Fitting a minibinder to a MarR family regulator

The site on this bacterial MarR family transcriptional regulator posed a problem of mixed chemistry: nonpolar side chains lay among lysines, arginines and small polar residues. A binder covering such a surface must bury the hydrocarbon while compensating polar groups for the water they lose.

Target sequence: MTNNKEEILMSSFRDLFNKIGWLNKDKMEQALKGFKSSEVHCVEAIKEYQNPNVQYLANKLFMTRGAISKLTKRLQQKGLIESFKSKDNKKEIYFKLTTQGESVYQIHSELHETFQKRDQSVFDSMTEDEFNNMMTFINRYNQHLDQLIEQEHRSL

Starting minibinder, 90 residues: SSEEEIKEFKREANELYDEISALFKEVRAKASSGDYLLAELLDMSIDSFEILNEYVNDLDSYDTDEYKEAIKELRDIKQIAKSMLAEASQ

Co-folded model of the target and the binder:
């Protein structure tokens, strides 16, 4: 069969996400002024993965341990995160958000809730068949990508 | 010797830094203001690149495996930058 489906779907996803980005960008830039994208993503990861260590962050953010060490040092200097050692594993350094880091996370989270509310009618009109068919494809594609990502990590 | 090997890694890292910096500047200059996915990818790539370069500059001697891994990542960032430039040029 042709690759026409892949071309159409991927260009359509690109166009869709560019429209979403265009609609969101001014509010995101204003609310998170003074923070780099990598910094916001790391703060989010520390919250959502419940105080991870350097290796876990490296895996989730697709960065080396060295780069994560530098990024987390910058975030500590900005007062957004703290490091600590677990009683169970005193050789591992873990991170948690400070009160200021929680505020950055909350701003980001509240913006996304606002954007989701804006688009809710589109999802409310989705049929069960549309939802199931989309989820079947998305799950298959994610499983494929997860296997490739796992192969890359094992080769490292 | 590993000292000479590290000198070569440092030379390559400096060349990659100059090449990648120039590519990112060109992507920024050519990217459409409405291309949110490209702009986000560019911002993330620049952040990762700058952090990685600081890590490489702070490497103290002497673990050639860490240099090899860092160089591999810089080469990957270079390929990403080239792909972004091709996208921005269309």
């Amino acid at each position: 069969m042709t690759n026409n489906k892949e071309e159409i779907l991927m260009s359509s996803f690109r166009d869709l996400f560019n429209k979403i980005g265009w609609l969101n960008k001014d509010k995101m830039e204003q609310a998170l002024k003074g923070f780099k994208s990598s910094e916001v993503h790391c703060v989010e990861a520390i919250k959502e993965y419940q105080n991870p260590n350097v290796q876990y962050l490296a895996n989730k953010l697709f960065m080396t341990r060295g780069a994560i060490s530098k990024l987390t040092k910058r975030l500590q200097q900005k007062g957004l995160i703290e490091s600590f050692k677990s009683k169970d594993n005193k050789k591992e350094i873990y991170f948690k958000l400070t009160t200021q880091g929680e505020s950055v996370y909350q701003i980001h989270s509240e913006l996304h809730e606002t954007f989701q509310k804006r688009d809710q009618s589109v999802f409310d009109s989705m049929t069960e068949d549309e939802f199931n068919n989309m989820m079947t494809f998305i799950n298959r594609y994610n499983q494929h990508l997860d296997q490739l990502i796992e192969q890359e990590h094992r080769s490292l | 010797s590993s000292e000479e090997e590290i000198k070569e890694f440092k030379r390559e890292a400096n060349e990659l830094y100059d090449e990648i910096s120039a590519l990112f500047k060109e992507v920024r200059a050519k990217a459409s203001s409405g291309d949110y996915l490209l702009a986000e990818l560019l911002d993330m790539s620049i952040d990762s690149f700058e952090i990685l370069n600081e890590y490489v500059n702070d490497l103290d001697s002497y673990d050639t495996d860490e240099y090899k891994e860092a160089i591999k990542e810089l080469r990957d960032i270079k390929q990403i930058a080239k792909s972004m430039l091709a996208e921005a040029s269309q």

All structures, and all judgments of stronger, weaker or unchanged binding, were computed rather than measured. Each trial modified the best design so far, called the baseline. Substituted residues belong to the binder, and the partners they touch belong to the target.

The first trial changed tyrosine 36 to lysine and aspartate 58 to glutamate. Tyr36 had rested on Gly21 and made a backbone hydrogen bond to Asn18, while Asp58 had formed a salt bridge with Lys70. When both substitutions were introduced, the predicted verdict for binding was impairment. No reliable pose emerged, so neither could be singled out.

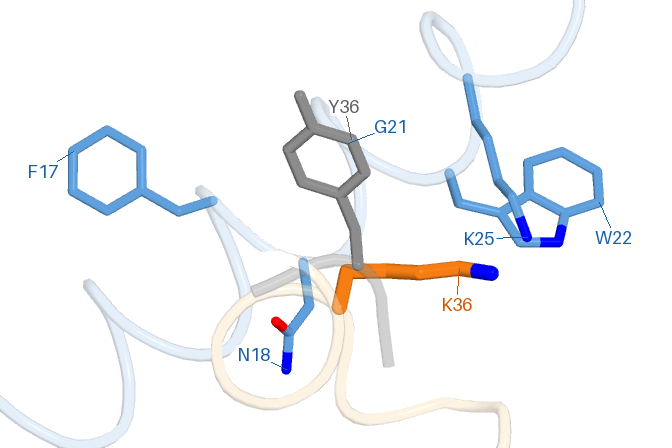
Tyrosine 36 to lysine near target Asn18, Gly21 and Trp22, with the old side chain gray, the new one orange and target residues blue. Here and below, any dashes link polar atoms that lie close in one sampled model; the description keeps to bonds found in a majority of the models.

The second trial changed glutamate 69 to isoleucine, at a third-helix position lacking steady target contact. As a result, predicted affinity held. Ile69 found no lasting partner either, which probably explained the indifference, and the baseline stayed.

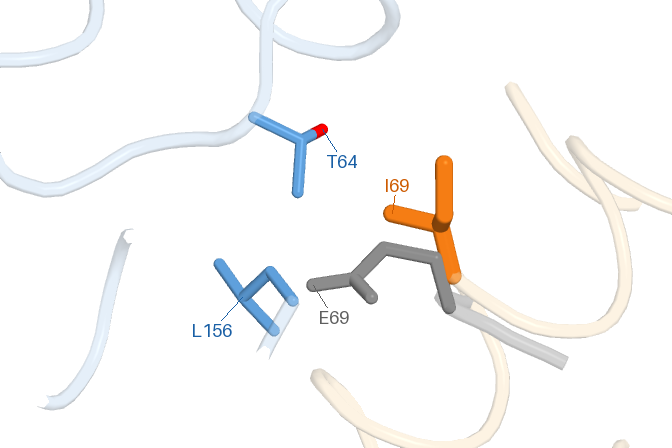
Glutamate 69 to isoleucine, with target Thr64 and Leu156.

The third trial changed glutamate 12 to glutamine in the first helix, away from the interface. With Gln12 in place, the modelled binder plausibly bound about as well. Neither residue engaged the target, and the substitution was not kept.

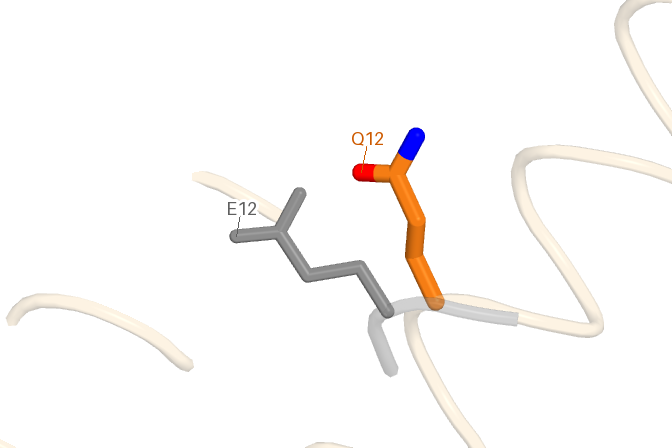
Glutamate 12 to glutamine, with no target residue near enough to draw.

The fourth trial changed aspartate 47 to glutamate and serine 48 to glutamine in the second helix. Asp47 had lain against Lys36 and hydrogen-bonded to Ser38; Ser48 had grazed Met63. The computed verdict was essentially no change, leaving the baseline in place. Glu47 preserved the aspartate's contacts, and Gln48 met Met63 and bonded to the Phe62 backbone. Binder Glu40 lost its hydrogen bond to Ser37, perhaps cancelling the gain.

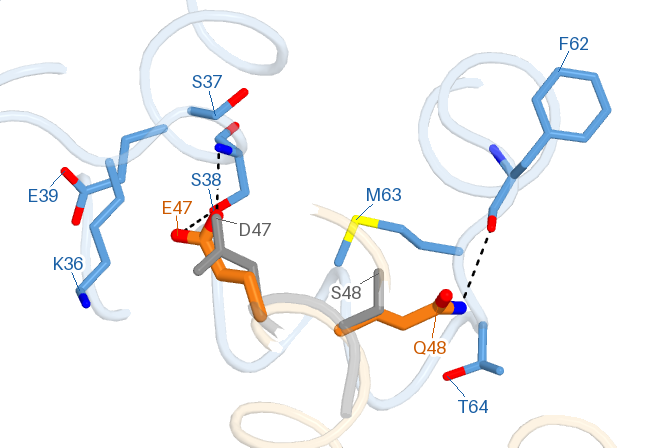
Aspartate 47 to glutamate and serine 48 to glutamine, with target Lys36, Ser38, Phe62 and Met63.

The fifth trial changed tyrosine 36 to leucine and tyrosine 55 to asparagine. The tyrosines had covered Gly21 and Gly66, respectively. As a result of the pair, predicted affinity decreased, and no dependable pose was found. Glycine leaves room for a broad ring to approach the backbone, so lost packing at either site may have contributed.

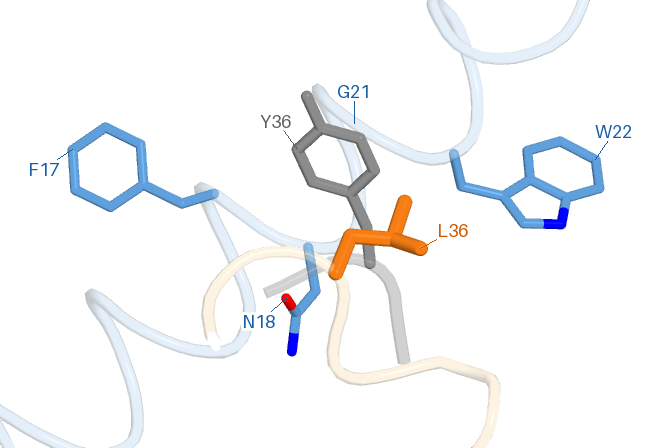
Tyrosine 36 to leucine, with target Asn18, Gly21 and Trp22.

The sixth trial changed glutamate 50 to alanine and glutamate 73 to leucine. Glu50 had brushed Lys36, and Glu73 had hydrogen-bonded to Thr64. With both replaced, the binder was expected to bind worse. Its placement was uncertain, although removing negative charge opposite a basic surface was one possible cause.

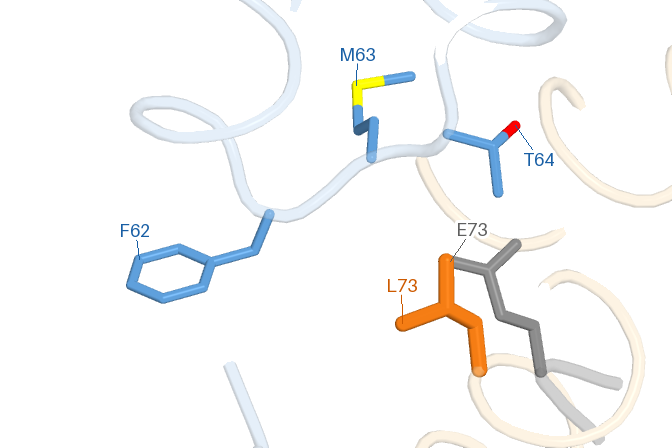
Glutamate 73 to leucine, with target Phe62, Met63 and Thr64.

The seventh trial changed serine 48 to phenylalanine and tyrosine 55 to threonine, replacing residues that had skimmed Met63 and covered Gly66. When these were introduced, the predicted verdict was little change, and neither was retained. Phe48 pressed against Met63 and Ala67, Thr55 scarcely reached Lys70, and binder Glu73 lost its bond to Thr64. Gains and losses may have balanced.

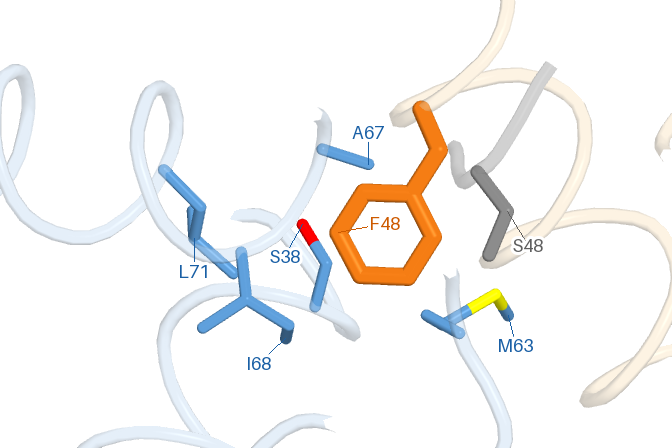
Serine 48 to phenylalanine, with target Met63 and Ala67.

The eighth trial changed glutamate 40 to lysine and tyrosine 55 to phenylalanine. Glu40 had hydrogen-bonded to Ser37, and Tyr55 had lain over Gly66. In consequence, computed affinity fell. The charge reversal was chemically the harsher substitution, but without a trustworthy pose the cause remained open.

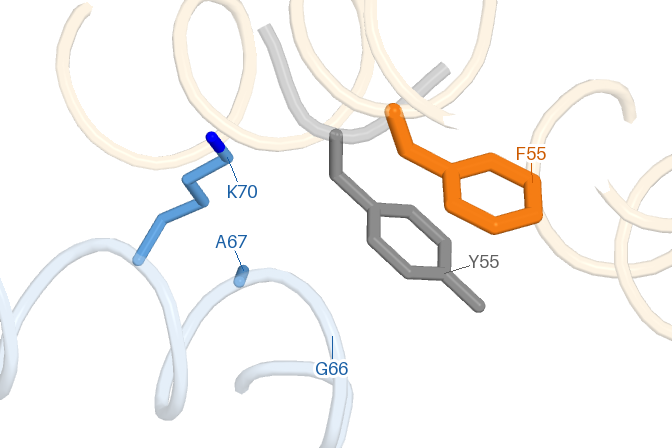
Tyrosine 55 to phenylalanine, laid onto the earlier design's pose, with target Gly66, Ala67 and Lys70.

The ninth trial changed isoleucine 51 to leucine and lysine 72 to histidine. Ile51 had nestled among Met63, Ala67, Lys70 and Leu71, whereas Lys72 had only grazed Leu156. With both in place, the binder was predicted to bind far better, and it became the baseline. Leu51 kept those partners except Met63, and His72 remained peripheral. Binder Met44 gained contact with Ser38, and binder Tyr55 with Lys70, although binder Glu73 lost its bond to Thr64. Leucine's different branching may have seated the helix better, but its effect was not isolated.

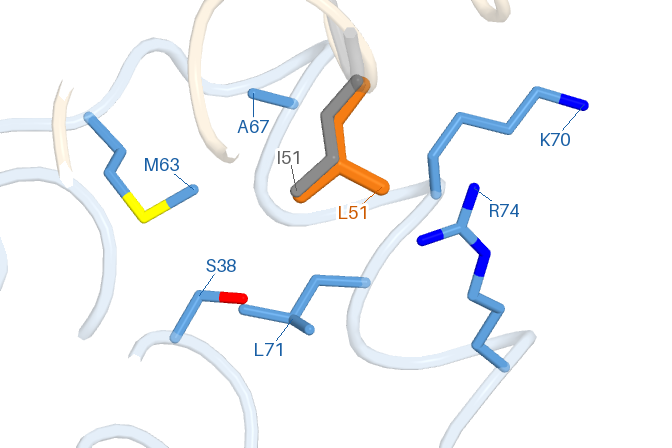
Isoleucine 51 to leucine, with target Met63, Ala67, Lys70 and Leu71.

The tenth trial changed glutamate 40 to lysine and aspartate 58 to asparagine. These acids had bonded to Ser37 and paired with Lys70, respectively. When both were replaced, the predicted verdict was severe impairment. Lys40 had no stable partner, Asn58 hardly met Lys70, and binder Tyr55 lost its packing there. Sacrificing polar bonds while adding positive charge probably suited this basic site poorly.

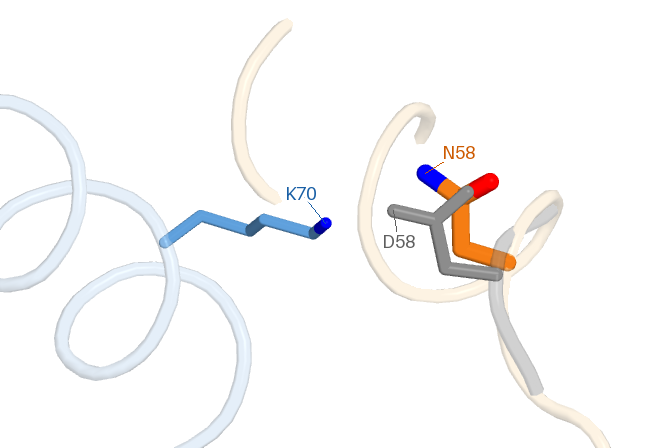
Aspartate 58 to asparagine, with target Lys70.

The eleventh trial changed glycine 34 to tyrosine, in a loop, and histidine 72 to tryptophan. The originals had made glancing contact with Asn18 and Leu156. Following these substitutions, predicted affinity held, as did the baseline. Tyr34 reached Trp22 and binder Leu37 settled against Asn18, while Trp72 made no steady contact. Why the extra packing brought no benefit was unclear.

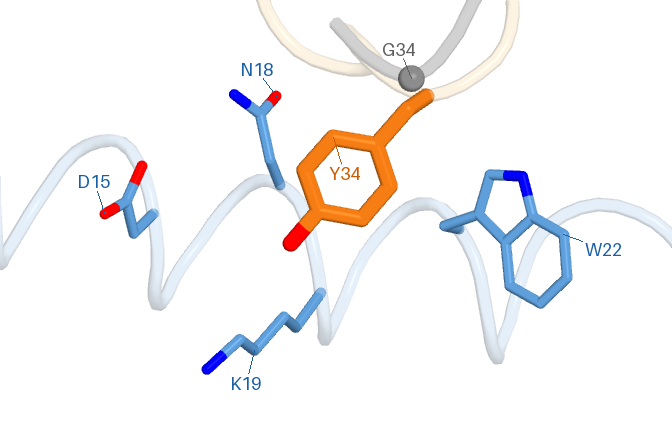
Glycine 34 to tyrosine, with target Asn18 and Trp22.

The twelfth trial changed serine 48 to methionine, where the serine now rested against Met63. With Met48 in place, the modelled binder plausibly bound worse. Methionine touched the same partner, while binder Tyr55 lost contact with Lys70, suggesting that the added bulk disturbed the fit farther along the helix.

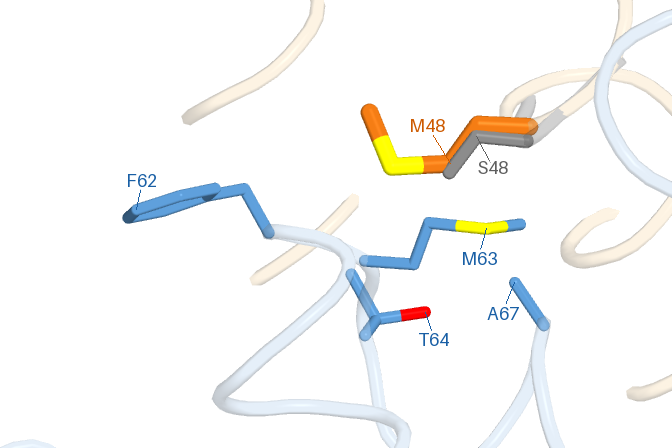
Serine 48 to methionine, with target Met63 and Ala67.

The thirteenth trial changed aspartate 35 to leucine, replacing a loop residue that formed a salt bridge with Arg14. When leucine was introduced, the computed verdict was impairment. Leu35 merely brushed Asn18, so the missing charge pair was the likely cause.

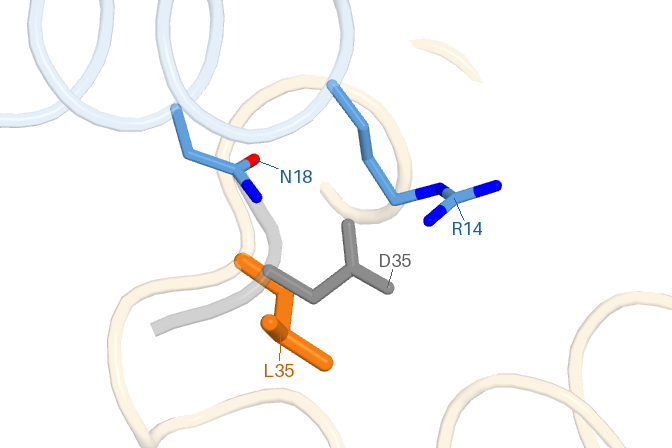
Aspartate 35 to leucine, with target Arg14 and Asn18.

The fourteenth trial changed leucine 37 to methionine and tyrosine 55 to aspartate. Leu37 had contacted Arg14 and Phe17, with a backbone bond to Asn18; Tyr55 had spanned Gly66 and Lys70. As a result, predicted affinity decreased sharply. Met37 kept the leucine's partners. Asp55 formed a salt bridge with Lys70 but left Gly66, and binder Asp58 lost its packing against Lys70. The new charge pair apparently could not replace the ring's coverage.

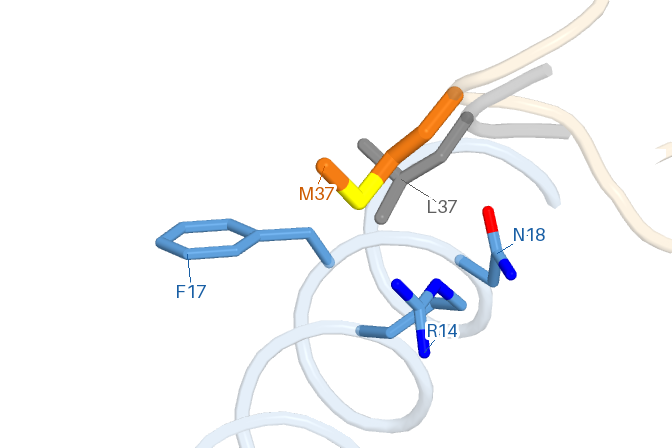
Leucine 37 to methionine, with target Arg14, Phe17 and Asn18.

The fifteenth trial changed leucine 37 to methionine again, beside Arg14, Phe17 and Asn18, and leucine 52 to glutamine. Leu52 had leaned on Thr64. With this pair in place, the binder was predicted to bind better and became the baseline. Met37 preserved the existing contacts, while Gln52 added hydrogen bonds to Thr64 and the Ala67 backbone, a plausible but unisolated source of the gain. Methionine's acceptance here also implicated Asp55 in the preceding loss.

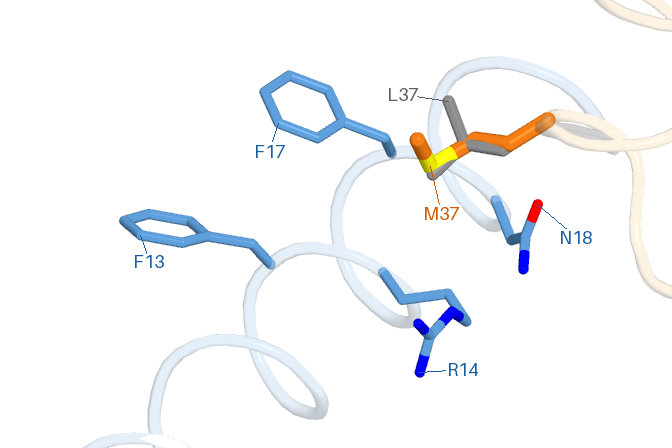
Leucine 37 to methionine, with target Phe13, Arg14, Phe17 and Asn18.

The sixteenth trial changed leucine 51 to glutamine, where leucine had fitted against Ala67, Lys70 and Leu71. Once glutamine was introduced, the predicted verdict was a large impairment. Gln51 retained Ala67 and Lys70 but lost Leu71. An amide probably paid for shedding water in this nonpolar patch without earning hydrogen bonds in return.

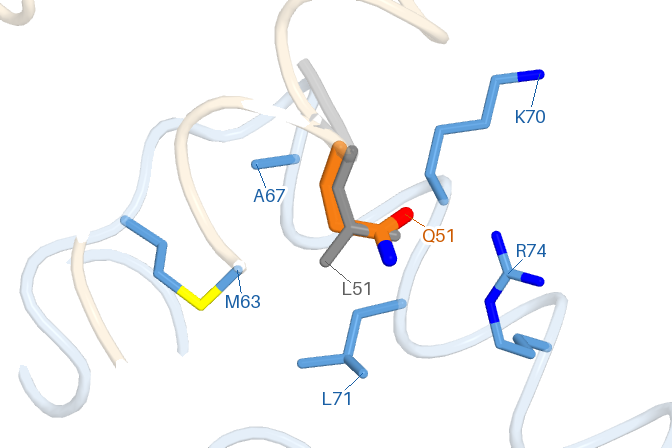
Leucine 51 to glutamine, with target Ala67, Lys70 and Leu71.

The seventeenth trial repeated serine 48 to methionine, with the serine still against Met63. As a result, predicted affinity increased, and the substitution entered the baseline. Met48 now reached Ala67 as well as Met63, and binder Glu73 gained a bond to the Gly66 backbone. Only Met37 and Gln52 distinguished this design from that of the twelfth trial. Gln52, one helical turn away, may have helped accommodate the methionine.

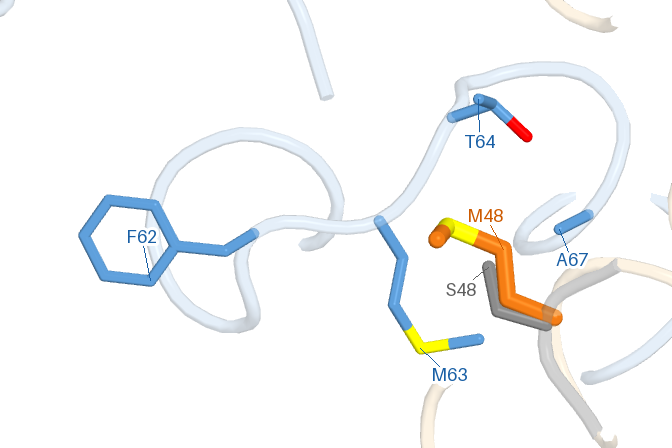
Serine 48 to methionine, with target Met63, Thr64 and Ala67.

The eighteenth trial changed aspartate 47 to glutamate and isoleucine 80 to glutamine. Asp47 had paired with Lys36 and bonded to Ser38; Ile80 had no regular partner. With both in place, the modelled binder plausibly bound about the same, and neither was kept. Glu47 added a bond to the Ser38 backbone but lost the salt bridge, and Gln80 stayed unengaged. Binder Glu40, Met48 and Glu50 also lost interactions, so the contacts did not readily explain the tie.

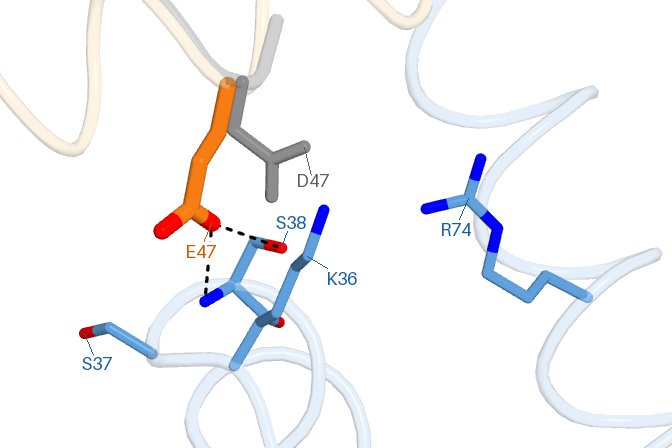
Aspartate 47 to glutamate, with target Lys36 and Ser38.

The best design was therefore that of the seventeenth trial, carrying Met37, Met48, Leu51, Gln52 and His72. It was predicted to bind far better than the start, with a confidently modelled interface.

Final sequence: SSEEEIKEFKREANELYDEISALFKEVRAKASSGDYMLAELLDMSIDMFELQNEYVNDLDSYDTDEYKEAIHELRDIKQIAKSMLAEASQ

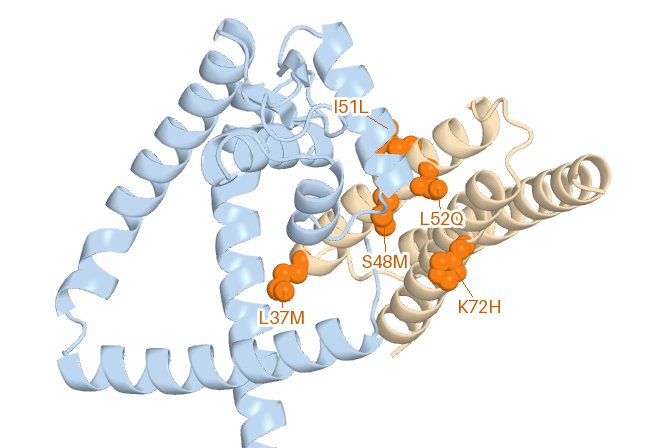
The final complex, with the target pale blue, the binder pale orange and side chains that differ from the start as orange spheres.

The predictions favored an interface carried by the binder's second helix. At its center were nonpolar Leu51, against target Ala67, Lys70 and Leu71, and hydrogen-bonding Gln52 beside target Thr64. Binder Met48 helped only with Met37 and Gln52 present. Binder Met37 and Met44 supplied further packing, as did the aromatic Tyr36 and Tyr55. Acids complemented the target's charges: binder Asp47 and Glu50 faced Lys36, Glu54 faced Arg74, and Asp58 faced Lys70. The predictions disfavored a polar amide at binder position 51 and loss of the loop acid Asp35. Less certainly, because those substitutions came in pairs, they also disfavored lysine at 40, aspartate at 55, and replacement of Tyr36, Asp58 or Glu73.